Side-chain preferences of a nanobody modelled against a nuclear transport factor 2 family protein

The nanobody covers a surface of a nuclear transport factor 2 family protein from Steroidobacteraceae where helices lie beside strands and their connecting loops. All structures and binding effects described here are predicted by computation, and none has been measured.

Target sequence: MQGNSQISAVVDRYFEGLYKGDVDLLRSVFHPQAQLFGEVRGKPYHNTLDGYLTAVAGRPSPHAKAEPFEMQLLSVEVVNQVASVRARCPMLGLIYIDFLSLANDGTGWRIVNKTFTHVDA

Starting nanobody: QVQLQESGGGLVQAGGSLRLSCAASGSISSIYAMGWYRQAPGKQRELVAVISEYGTYLADSVKGRFTISRDNAKNTVYLQMDSLRPEDTAVYYCNALSDLFSGDQYWGQGTQVTVSS

This is the structural model for those sequences.
């Protein structure tokens, strides 16, 4: 399986995890030490994976709110064992733009950083 | 500016029950969600339960055995642990997230739960 296909598979599981609010699925695609940085409604955001997953668990998922699944992979760049991904994730009233950094240390591809903002529709 | 005080840990035989409490104090009006994590020796910390105004979450490994609840008047979250097993042995940490925009996390110091066979 080529690197782009492996990255797309990880991103697909990330989208499923977001859509269903599936904490265990999300944990499976992130590196345990992953950091999340970004902004929400003009305020800076920073969390560890643990804090992010607590937030996911504490909110209604897009699926529970009967939202359509509209998450999209925008771009993938792979160089050796690292990758950069852009994604568009409309959910819970915002359109998130995610920049995901991934690495493969021989045990599989995982998201090591999520940097994000949101845009208007 | 949020302090979390855990209590209720201890030694219990398999099949027994414990109730953990986590009292929040300080700037608590901004707390969005509260929950419990646990860390067993040699393992990574794992999410156990979360409660917010939108509902509760329980990890698959504890569904049907653990219940999370909240007393808003006391700013206290409870983890009721029933049908305990030796694999539930861990330090249990209370966690709180302030509002979505700050991203700040607050942690208690942990309380030991030991389940003997």
């Amino acid at each position: 399986m080529q690197g782009n296909s492996q990255i797309s598979a990880v991103v697909d599981r990330y989208f499923e995890g977001l859509y269903k609010g599936d904490v265990d699925l999300l944990r499976s695609v992130f590196h345990p030490q992953a950091q999340l940085f970004g902004e929400v409604r003009g305020k800076p955001y920073h969390n560890t994976l643990d804090g992010y997953l607590t937030a996911v668990a504490g909110r209604p998922s897009p699926h529970a709110k009967a939202e359509p699944f509209e998450m999209q992979l925008l771009s993938v760049e792979v160089v050796n064992q690292v990758a950069s991904v852009r994604a568009r994730c409309p959910m819970l009233g915002l359109i998130y733009i995610d920049f995901l950094s991934l690495a493969n240390d021989g045990t599989g591809w995982r998201i090591v950083n999520k940097t994000f903002t949101h845009v208007d529709a | 500016q949020v302090q979390l005080q855990e209590s209720g840990g201890g030694l219990v035989q398999a099949g027994g029950s414990l109730r953990l409490s986590c009292a929040a104090s300080g700037s608590i009006s901004s707390i969005y969600a509260m929950g419990w994590y646990r860390q067993a020796p040699g393992k990574q910390r794992e999410l156990v339960a979360v409660i917010s105004e939108y509902g509760t979450y329980l990890a698959d490994s504890v569904k049907g055995r653990f219940t999370i609840s909240r007393d808003n008047a006391k700013n206290t979250v409870y983890l009721q642990m029933d049908s305990l097993r030796p694999e539930d042995t861990a330090v249990y940490y209370c966690n709180a997230l302030s509002d979505l925009f700050s991203g700040d996390q607050y942690w208690g110091q942990g309380t030991q739960v030991t389940v003997s066979s």

Numbering runs sequentially along each chain, without an antibody scheme. Initially, binder Tyr37, Val50, Ser52 and Leu97 meet the target's helix from Asp50 to Gly58, while the third complementarity-determining region (CDR3) also reaches target Val40, Arg41 and Asn47. Each variant is made from, and compared with, the parent sequence, meaning the best design so far. Edits carry forward only where stated.

(1) With L97D and G103S in CDR3, the modelled interaction gets weaker. Binder Leu97 rests against the target's helical Thr54 and Ala55, which aspartate scarcely reaches. Serine at 103 adds a hydrogen bond to the backbone of target His46. The lost nonpolar packing may outweigh that gain, although the edits are not separated.

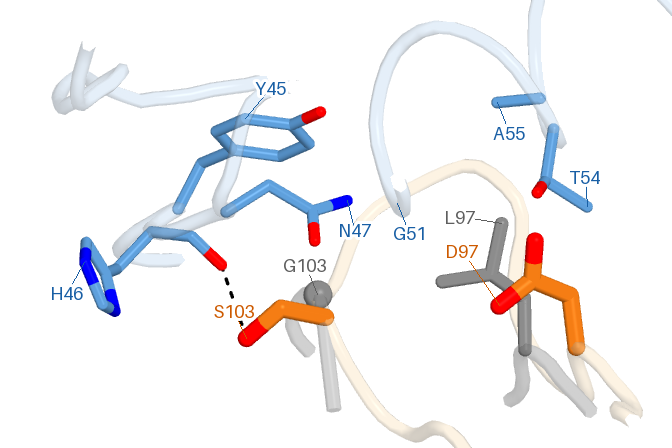
L97D and G103S near target His46, Asn47, Thr54 and Ala55, with old side chains gray, new ones orange and target residues blue. These views use one predicted model apiece and draw its polar contacts as dashes; some don't hold up in repeat predictions, and the text doesn't count them.

(2) The CDR3 edits L100E and F101D strengthen the modelled interaction, and both enter the parent sequence. Binder Asp101 keeps phenylalanine's contact with target Val40 and replaces packing against Arg41 with a salt bridge. Binder Glu100 grazes target Arg59, where leucine had no stable partner, and the binder's Gly103 backbone gains a hydrogen bond to target Asn47. Acidic side chains plausibly complement these arginines.

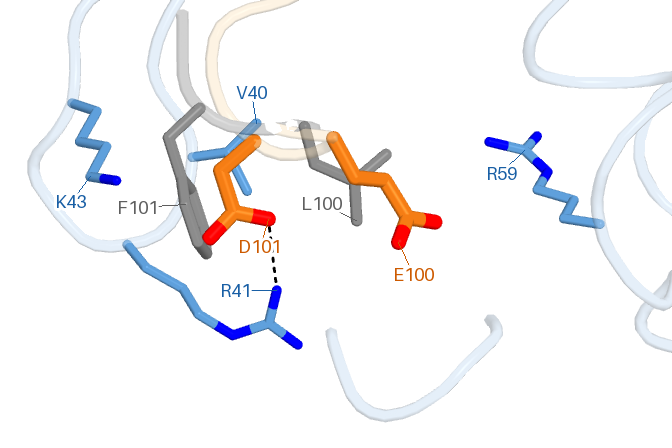
F101D and L100E beside target Val40, Arg41, Lys43 and Arg59.

(3) N95G gives a weaker modelled interaction. At the base of CDR3, Asn95 forms a hydrogen bond with target Thr54, whereas glycine makes no lasting contact. Losing the amide probably accounts for the result, though added backbone flexibility could contribute.

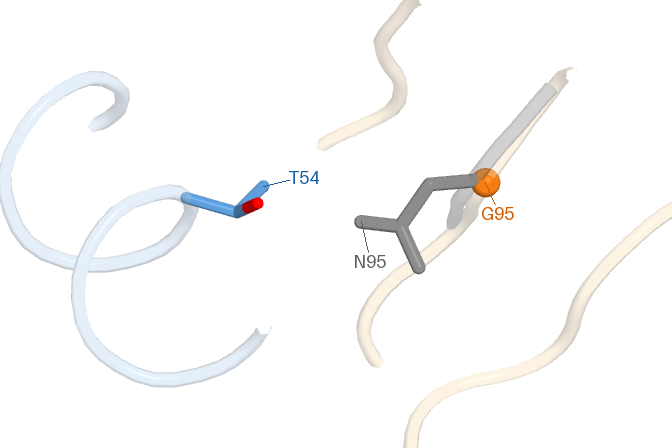
N95G opposite target Thr54.

(4) When Y57L in CDR2 accompanies L97F in CDR3, the modelled interaction becomes much weaker. In the parent sequence, Tyr57 covers target Val23 and Ala57, and Leu97 lies against target Thr54 and Ala55. The variant cannot be placed reliably, so its contacts are unknown and neither edit can be singled out.

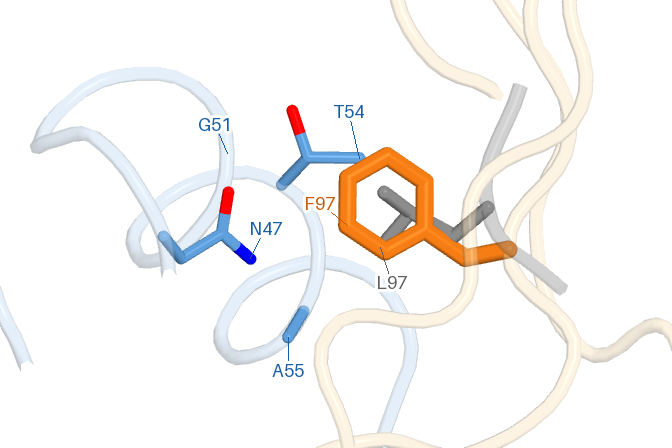
L97F with target Asn47, Gly51, Thr54 and Ala55.

(5) V50A and S52D, both in CDR2, greatly weaken the modelled interaction. Binder Val50 normally sits on target Thr54 and Ala57, while binder Ser52 hydrogen-bonds to the target backbone at Gly58. No dependable arrangement emerges for the variant. Alanine might leave a gap, and aspartate could suit that backbone poorly because it cannot readily donate a hydrogen bond.

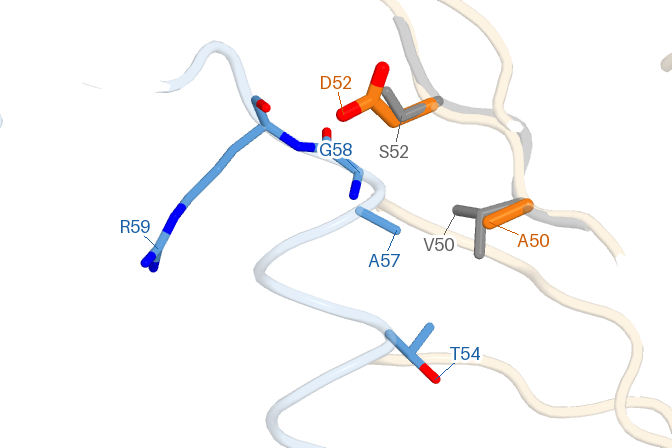
V50A and S52D laid onto the parent pose, near target Thr54, Ala57, Gly58 and Arg59.

(6) Combining V50W with D101E makes the modelled interaction far weaker. The edits enlarge both the binder's valine against the helix and its aspartate paired with target Arg41. Crowding by tryptophan is plausible, but the variant's placement is uncertain, and the longer acid may also matter.

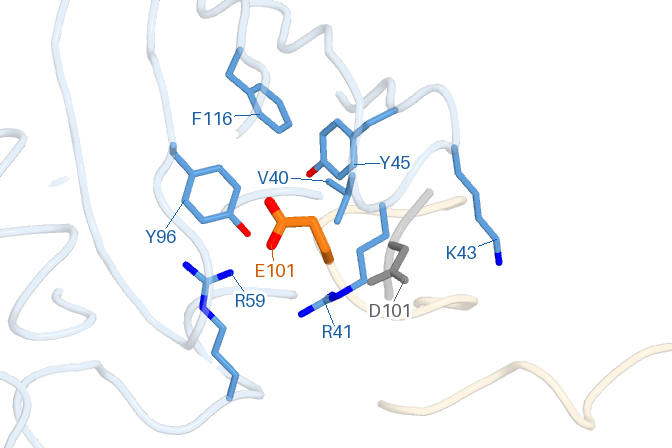
D101E laid onto the parent pose, near target Val40, Arg41, Lys43 and Tyr45.

(7) After Y57M, the modelled interaction is weaker. Methionine touches target Val23 and Ala57 just as tyrosine does, so the contact partners alone offer no explanation. A rigid aromatic ring may cover this nonpolar patch better than a flexible chain.

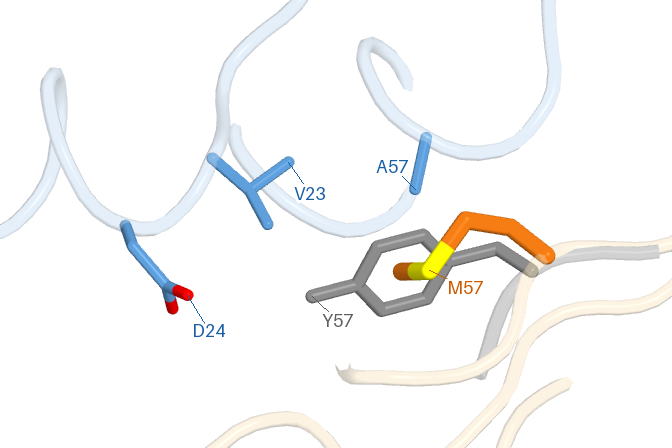
Y57M beside target Val23, Asp24 and Ala57.

(8) L97I together with D99H weakens the modelled interaction. Isoleucine preserves packing against target Thr54 and Ala55, and binder Tyr32 gains contact with target Gly58. Histidine, however, gives up the salt bridge from CDR3 Asp99 to target Lys43 and finds no steady replacement. That loss is a likely cost, although the altered branching at 97 may add to it.

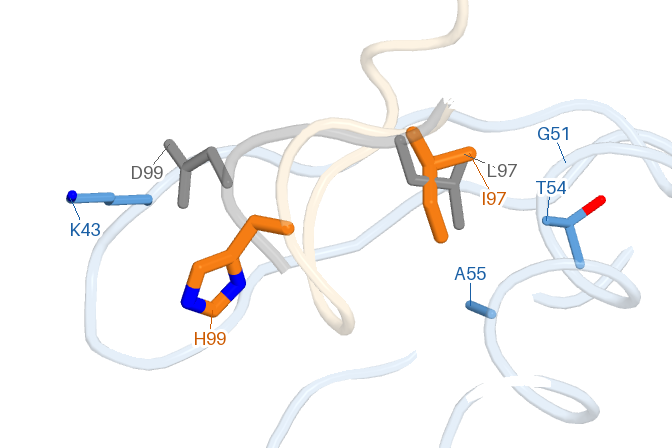
L97I and D99H with target Lys43, Gly51, Thr54 and Ala55.

(9) For D99N with G103S, the modelled interaction gets weaker. Asparagine resembles aspartate in size but is uncharged, and the link to target Lys43 disappears. Binder Ser103 meets target Tyr45 and bonds to the His46 backbone, in place of glycine's backbone bond to target Asn47. The result again suggests a role for charge at 99, without isolating it.

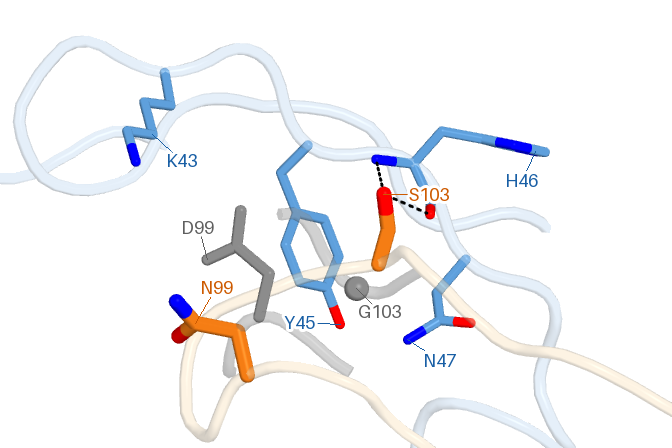
G103S and D99N near target Lys43, Tyr45, His46 and Asn47.

(10) The variant carrying L97Y and S102K has a weaker modelled interaction. Tyrosine keeps leucine's partners, adds target Gly51 and hydrogen-bonds to target Asn47. Lysine lies against target Lys43, where serine only skimmed the strand. Binder Tyr32 gains contacts too, but binder Asn95 and Gly103 lose their hydrogen bonds and Trp107 leaves target Asp50. The new contacts may come at the price of a shifted interface and neighbouring positive charges.

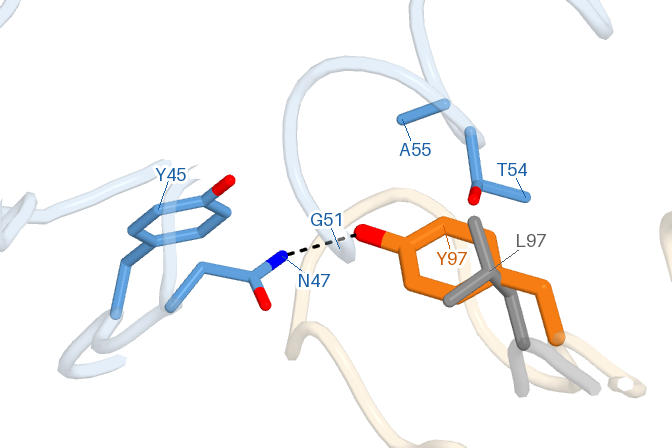
L97Y among target Tyr45, Asn47, Gly51, Thr54 and Ala55.

(11) S52G and E100L leave the modelled interaction much weaker. Glycine lacks the hydroxyl that bonds to the backbone of target Gly58, while leucine packs against target Arg59, which glutamate only brushed. Binder Tyr32 and Tyr57 gain contacts, but Trp107 loses target Asp50. The missing serine bond is a plausible cause, though the charge at 100 changes too.

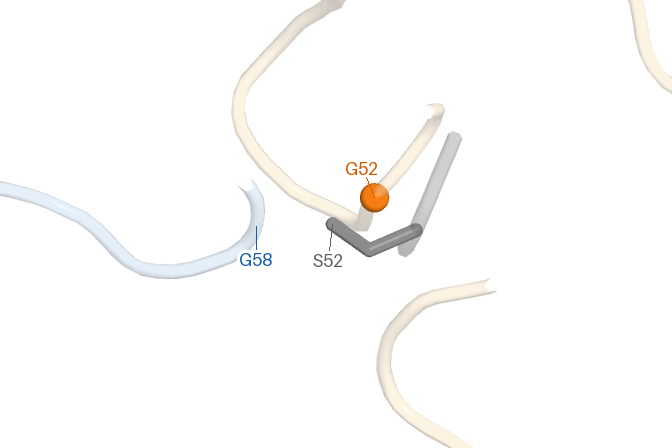
S52G next to target Gly58.

(12) Pairing Y54L with D101I weakens the modelled interaction. In CDR2, leucine retains tyrosine's contact with target Pro60. Isoleucine touches target Val40 and Lys43 but cannot form the salt bridge to Arg41, and the backbone bond from binder Gly103 is also lost. Nonpolar contact appears to be a poor substitute for these polar links, although Y54L may share the cost.

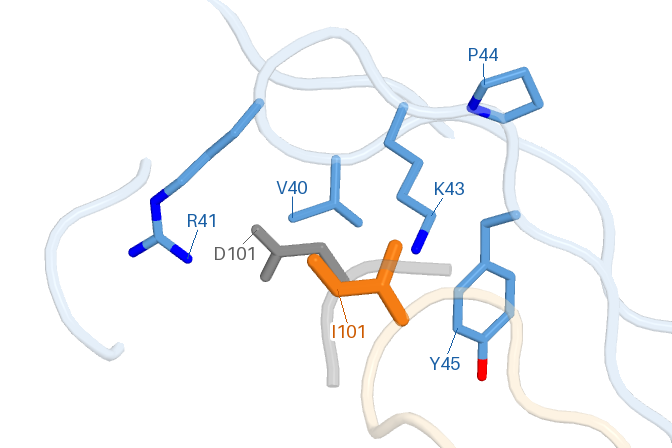
D101I with target Val40, Arg41, Lys43, Pro44 and Tyr45.

(13) With Y32F in CDR1, the modelled interaction gets stronger, and the edit is kept. Tyrosine only grazes target Ala55, whereas phenylalanine settles against target Gly58 and Arg59. Binder Glu100 and Gln105 also gain packing against target Arg59 and Gly51, respectively. Removing the hydroxyl may let the ring approach without burying a polar group.

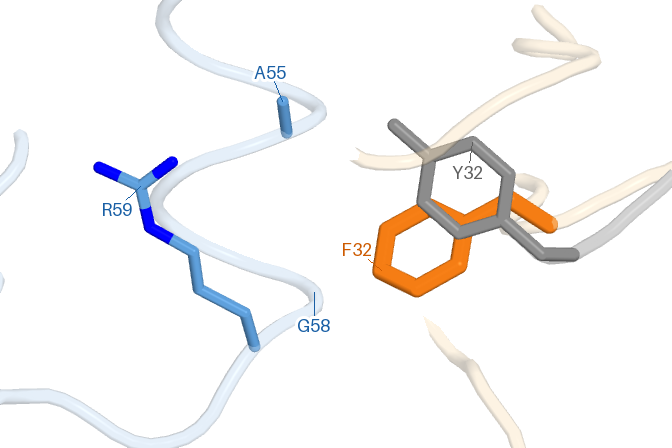
Y32F beside target Ala55, Gly58 and Arg59.

(14) Q105N in CDR3 strengthens the modelled interaction and joins the parent sequence. Glutamine hydrogen-bonds to target Asn47, Thr48 and the Gly51 backbone, while the shorter asparagine keeps only Asn47. Binder Tyr37 gains a bond to the backbone of target Thr54, and binder Glu100 loses its packing. The local contacts do not explain the improvement, though the framework may sit better on the helix.

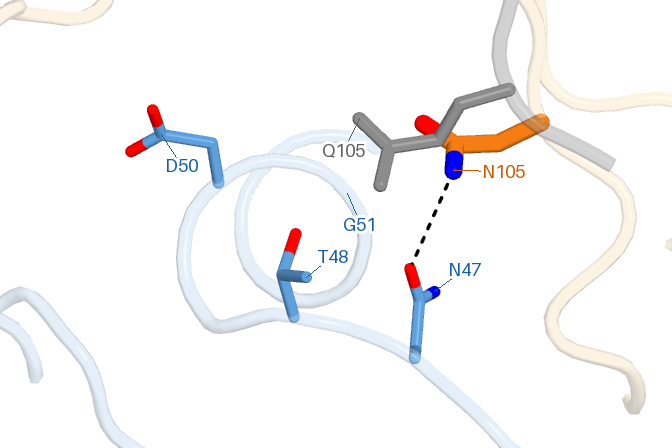
Q105N near target Asn47, Thr48, Asp50 and Gly51.

(15) Y57W and D104E produce a stronger modelled interaction, and both carry forward. Tryptophan presents a broader ring to the same target residues, Val23 and Ala57. Glutamate in CDR3 just reaches target His46, where aspartate had no stable contact. Binder Glu100 now forms a salt bridge with target Arg59, and binder Ser102 bonds backbone to backbone with target His46. Either wider aromatic coverage or an adjusted CDR3 could be responsible.

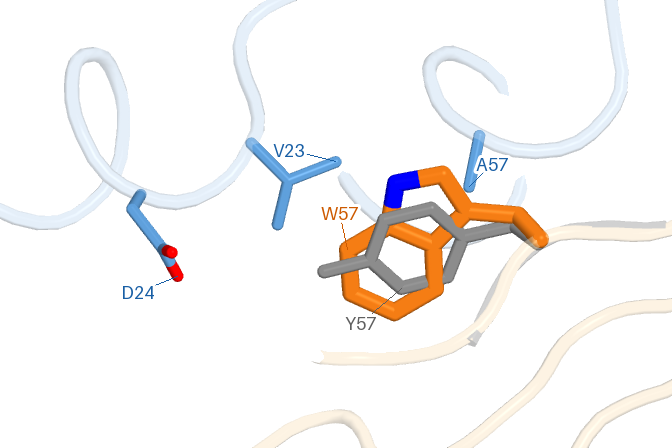
Y57W with target Val23, Asp24 and Ala57.

(16) Following S102I, the modelled interaction becomes weaker. Isoleucine leans against target Lys43 in place of serine's backbone bond to target His46, and binder Asp99 loses its salt bridge to that lysine. The bulkier side chain probably disturbs the loop's fit along the strand.

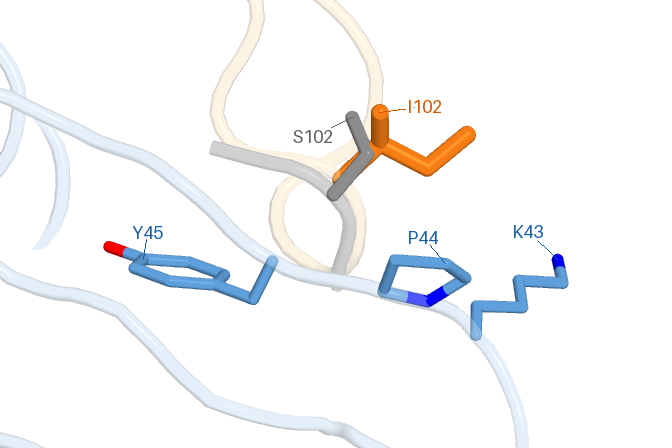
S102I beside target Lys43, Pro44 and Tyr45.

(17) F32H combined with V50W sharply weakens the modelled interaction. The parent's Phe32 covers target Gly58 and Arg59, and its Val50 fits against target Thr54 and Ala57, but no reliable complex is predicted for the variant. Both variants containing Trp50 thus fare badly, suggesting limited room there, although each carries a second edit.

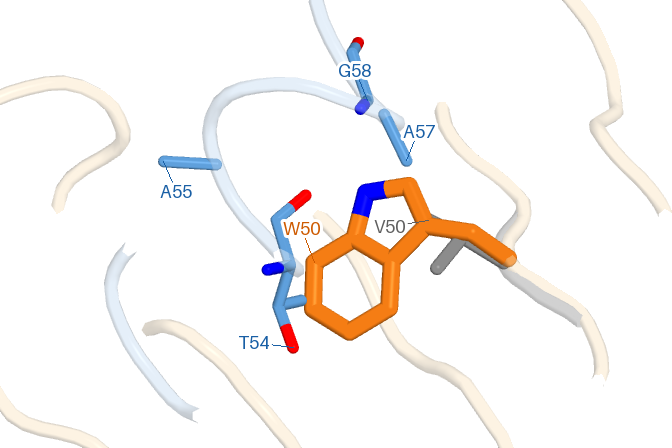
V50W laid onto the parent pose, near target Thr54, Ala55, Ala57 and Gly58.

(18) E100I and G103H leave the modelled interaction essentially unchanged, and the parent sequence is retained. Isoleucine forfeits the salt bridge to target Arg59. Histidine trades glycine's bond to target Asn47 for one to the Val40 backbone, and rests against target Val40 and Lys43. Binder Asn95 and Asn105 gain packing, while the binder's Asp99 salt bridge and Ser102 backbone bond disappear. Gains and losses apparently balance.

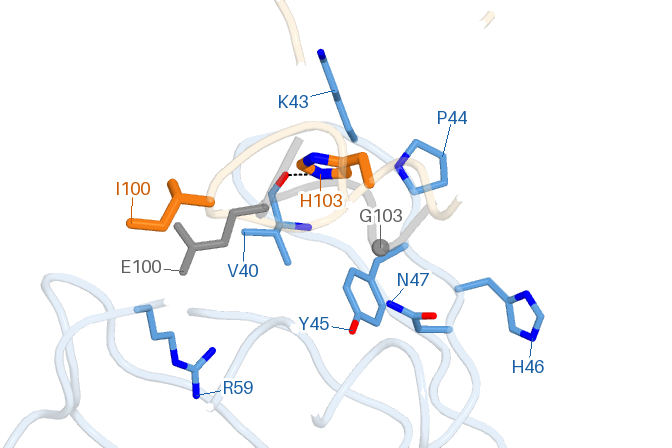
G103H and E100I near target Val40, Lys43, His46, Asn47 and Arg59.

The best design overall is variant 15, which carries Y32F, Y57W, L100E, F101D, D104E and Q105N. Its modelled interaction is much stronger than that of the starting nanobody, and its interface is predicted with confidence.

Final nanobody: QVQLQESGGGLVQAGGSLRLSCAASGSISSIFAMGWYRQAPGKQRELVAVISEYGTWLADSVKGRFTISRDNAKNTVYLQMDSLRPEDTAVYYCNALSDEDSGENYWGQGTQVTVSS

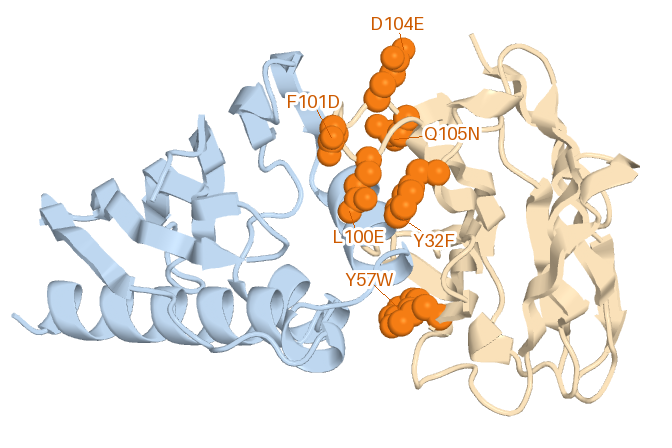
The whole final complex, with the target pale blue, the binder pale orange and side chains that differ from the start as orange spheres.

On the target's helical surface, the predictions favor closely fitted nonpolar side chains from the binder: Phe32 against Gly58 and Arg59, an aromatic residue at 57 over Val23 and Ala57, and the moderately sized Val50 and Leu97 against the helix. Binder Tyr37, Ser52 and Asn95 supply hydrogen bonds around this packing. In CDR3, they favor acids at 99, 100 and 101 facing target Lys43, Arg59 and Arg41, respectively, although other contacts can apparently offset the first two bridges. Small residues at 102 and 103 allow backbone bonds to target His46 and Asn47, and the shorter amide is preferred at 105.

The predictions argue against glycine at binder position 95, methionine at 57 and bulky residues at 102. On the less direct evidence of paired edits, they also discourage resizing Val50, replacing Ser52 or Leu97, and removing the charge at 99 or 101.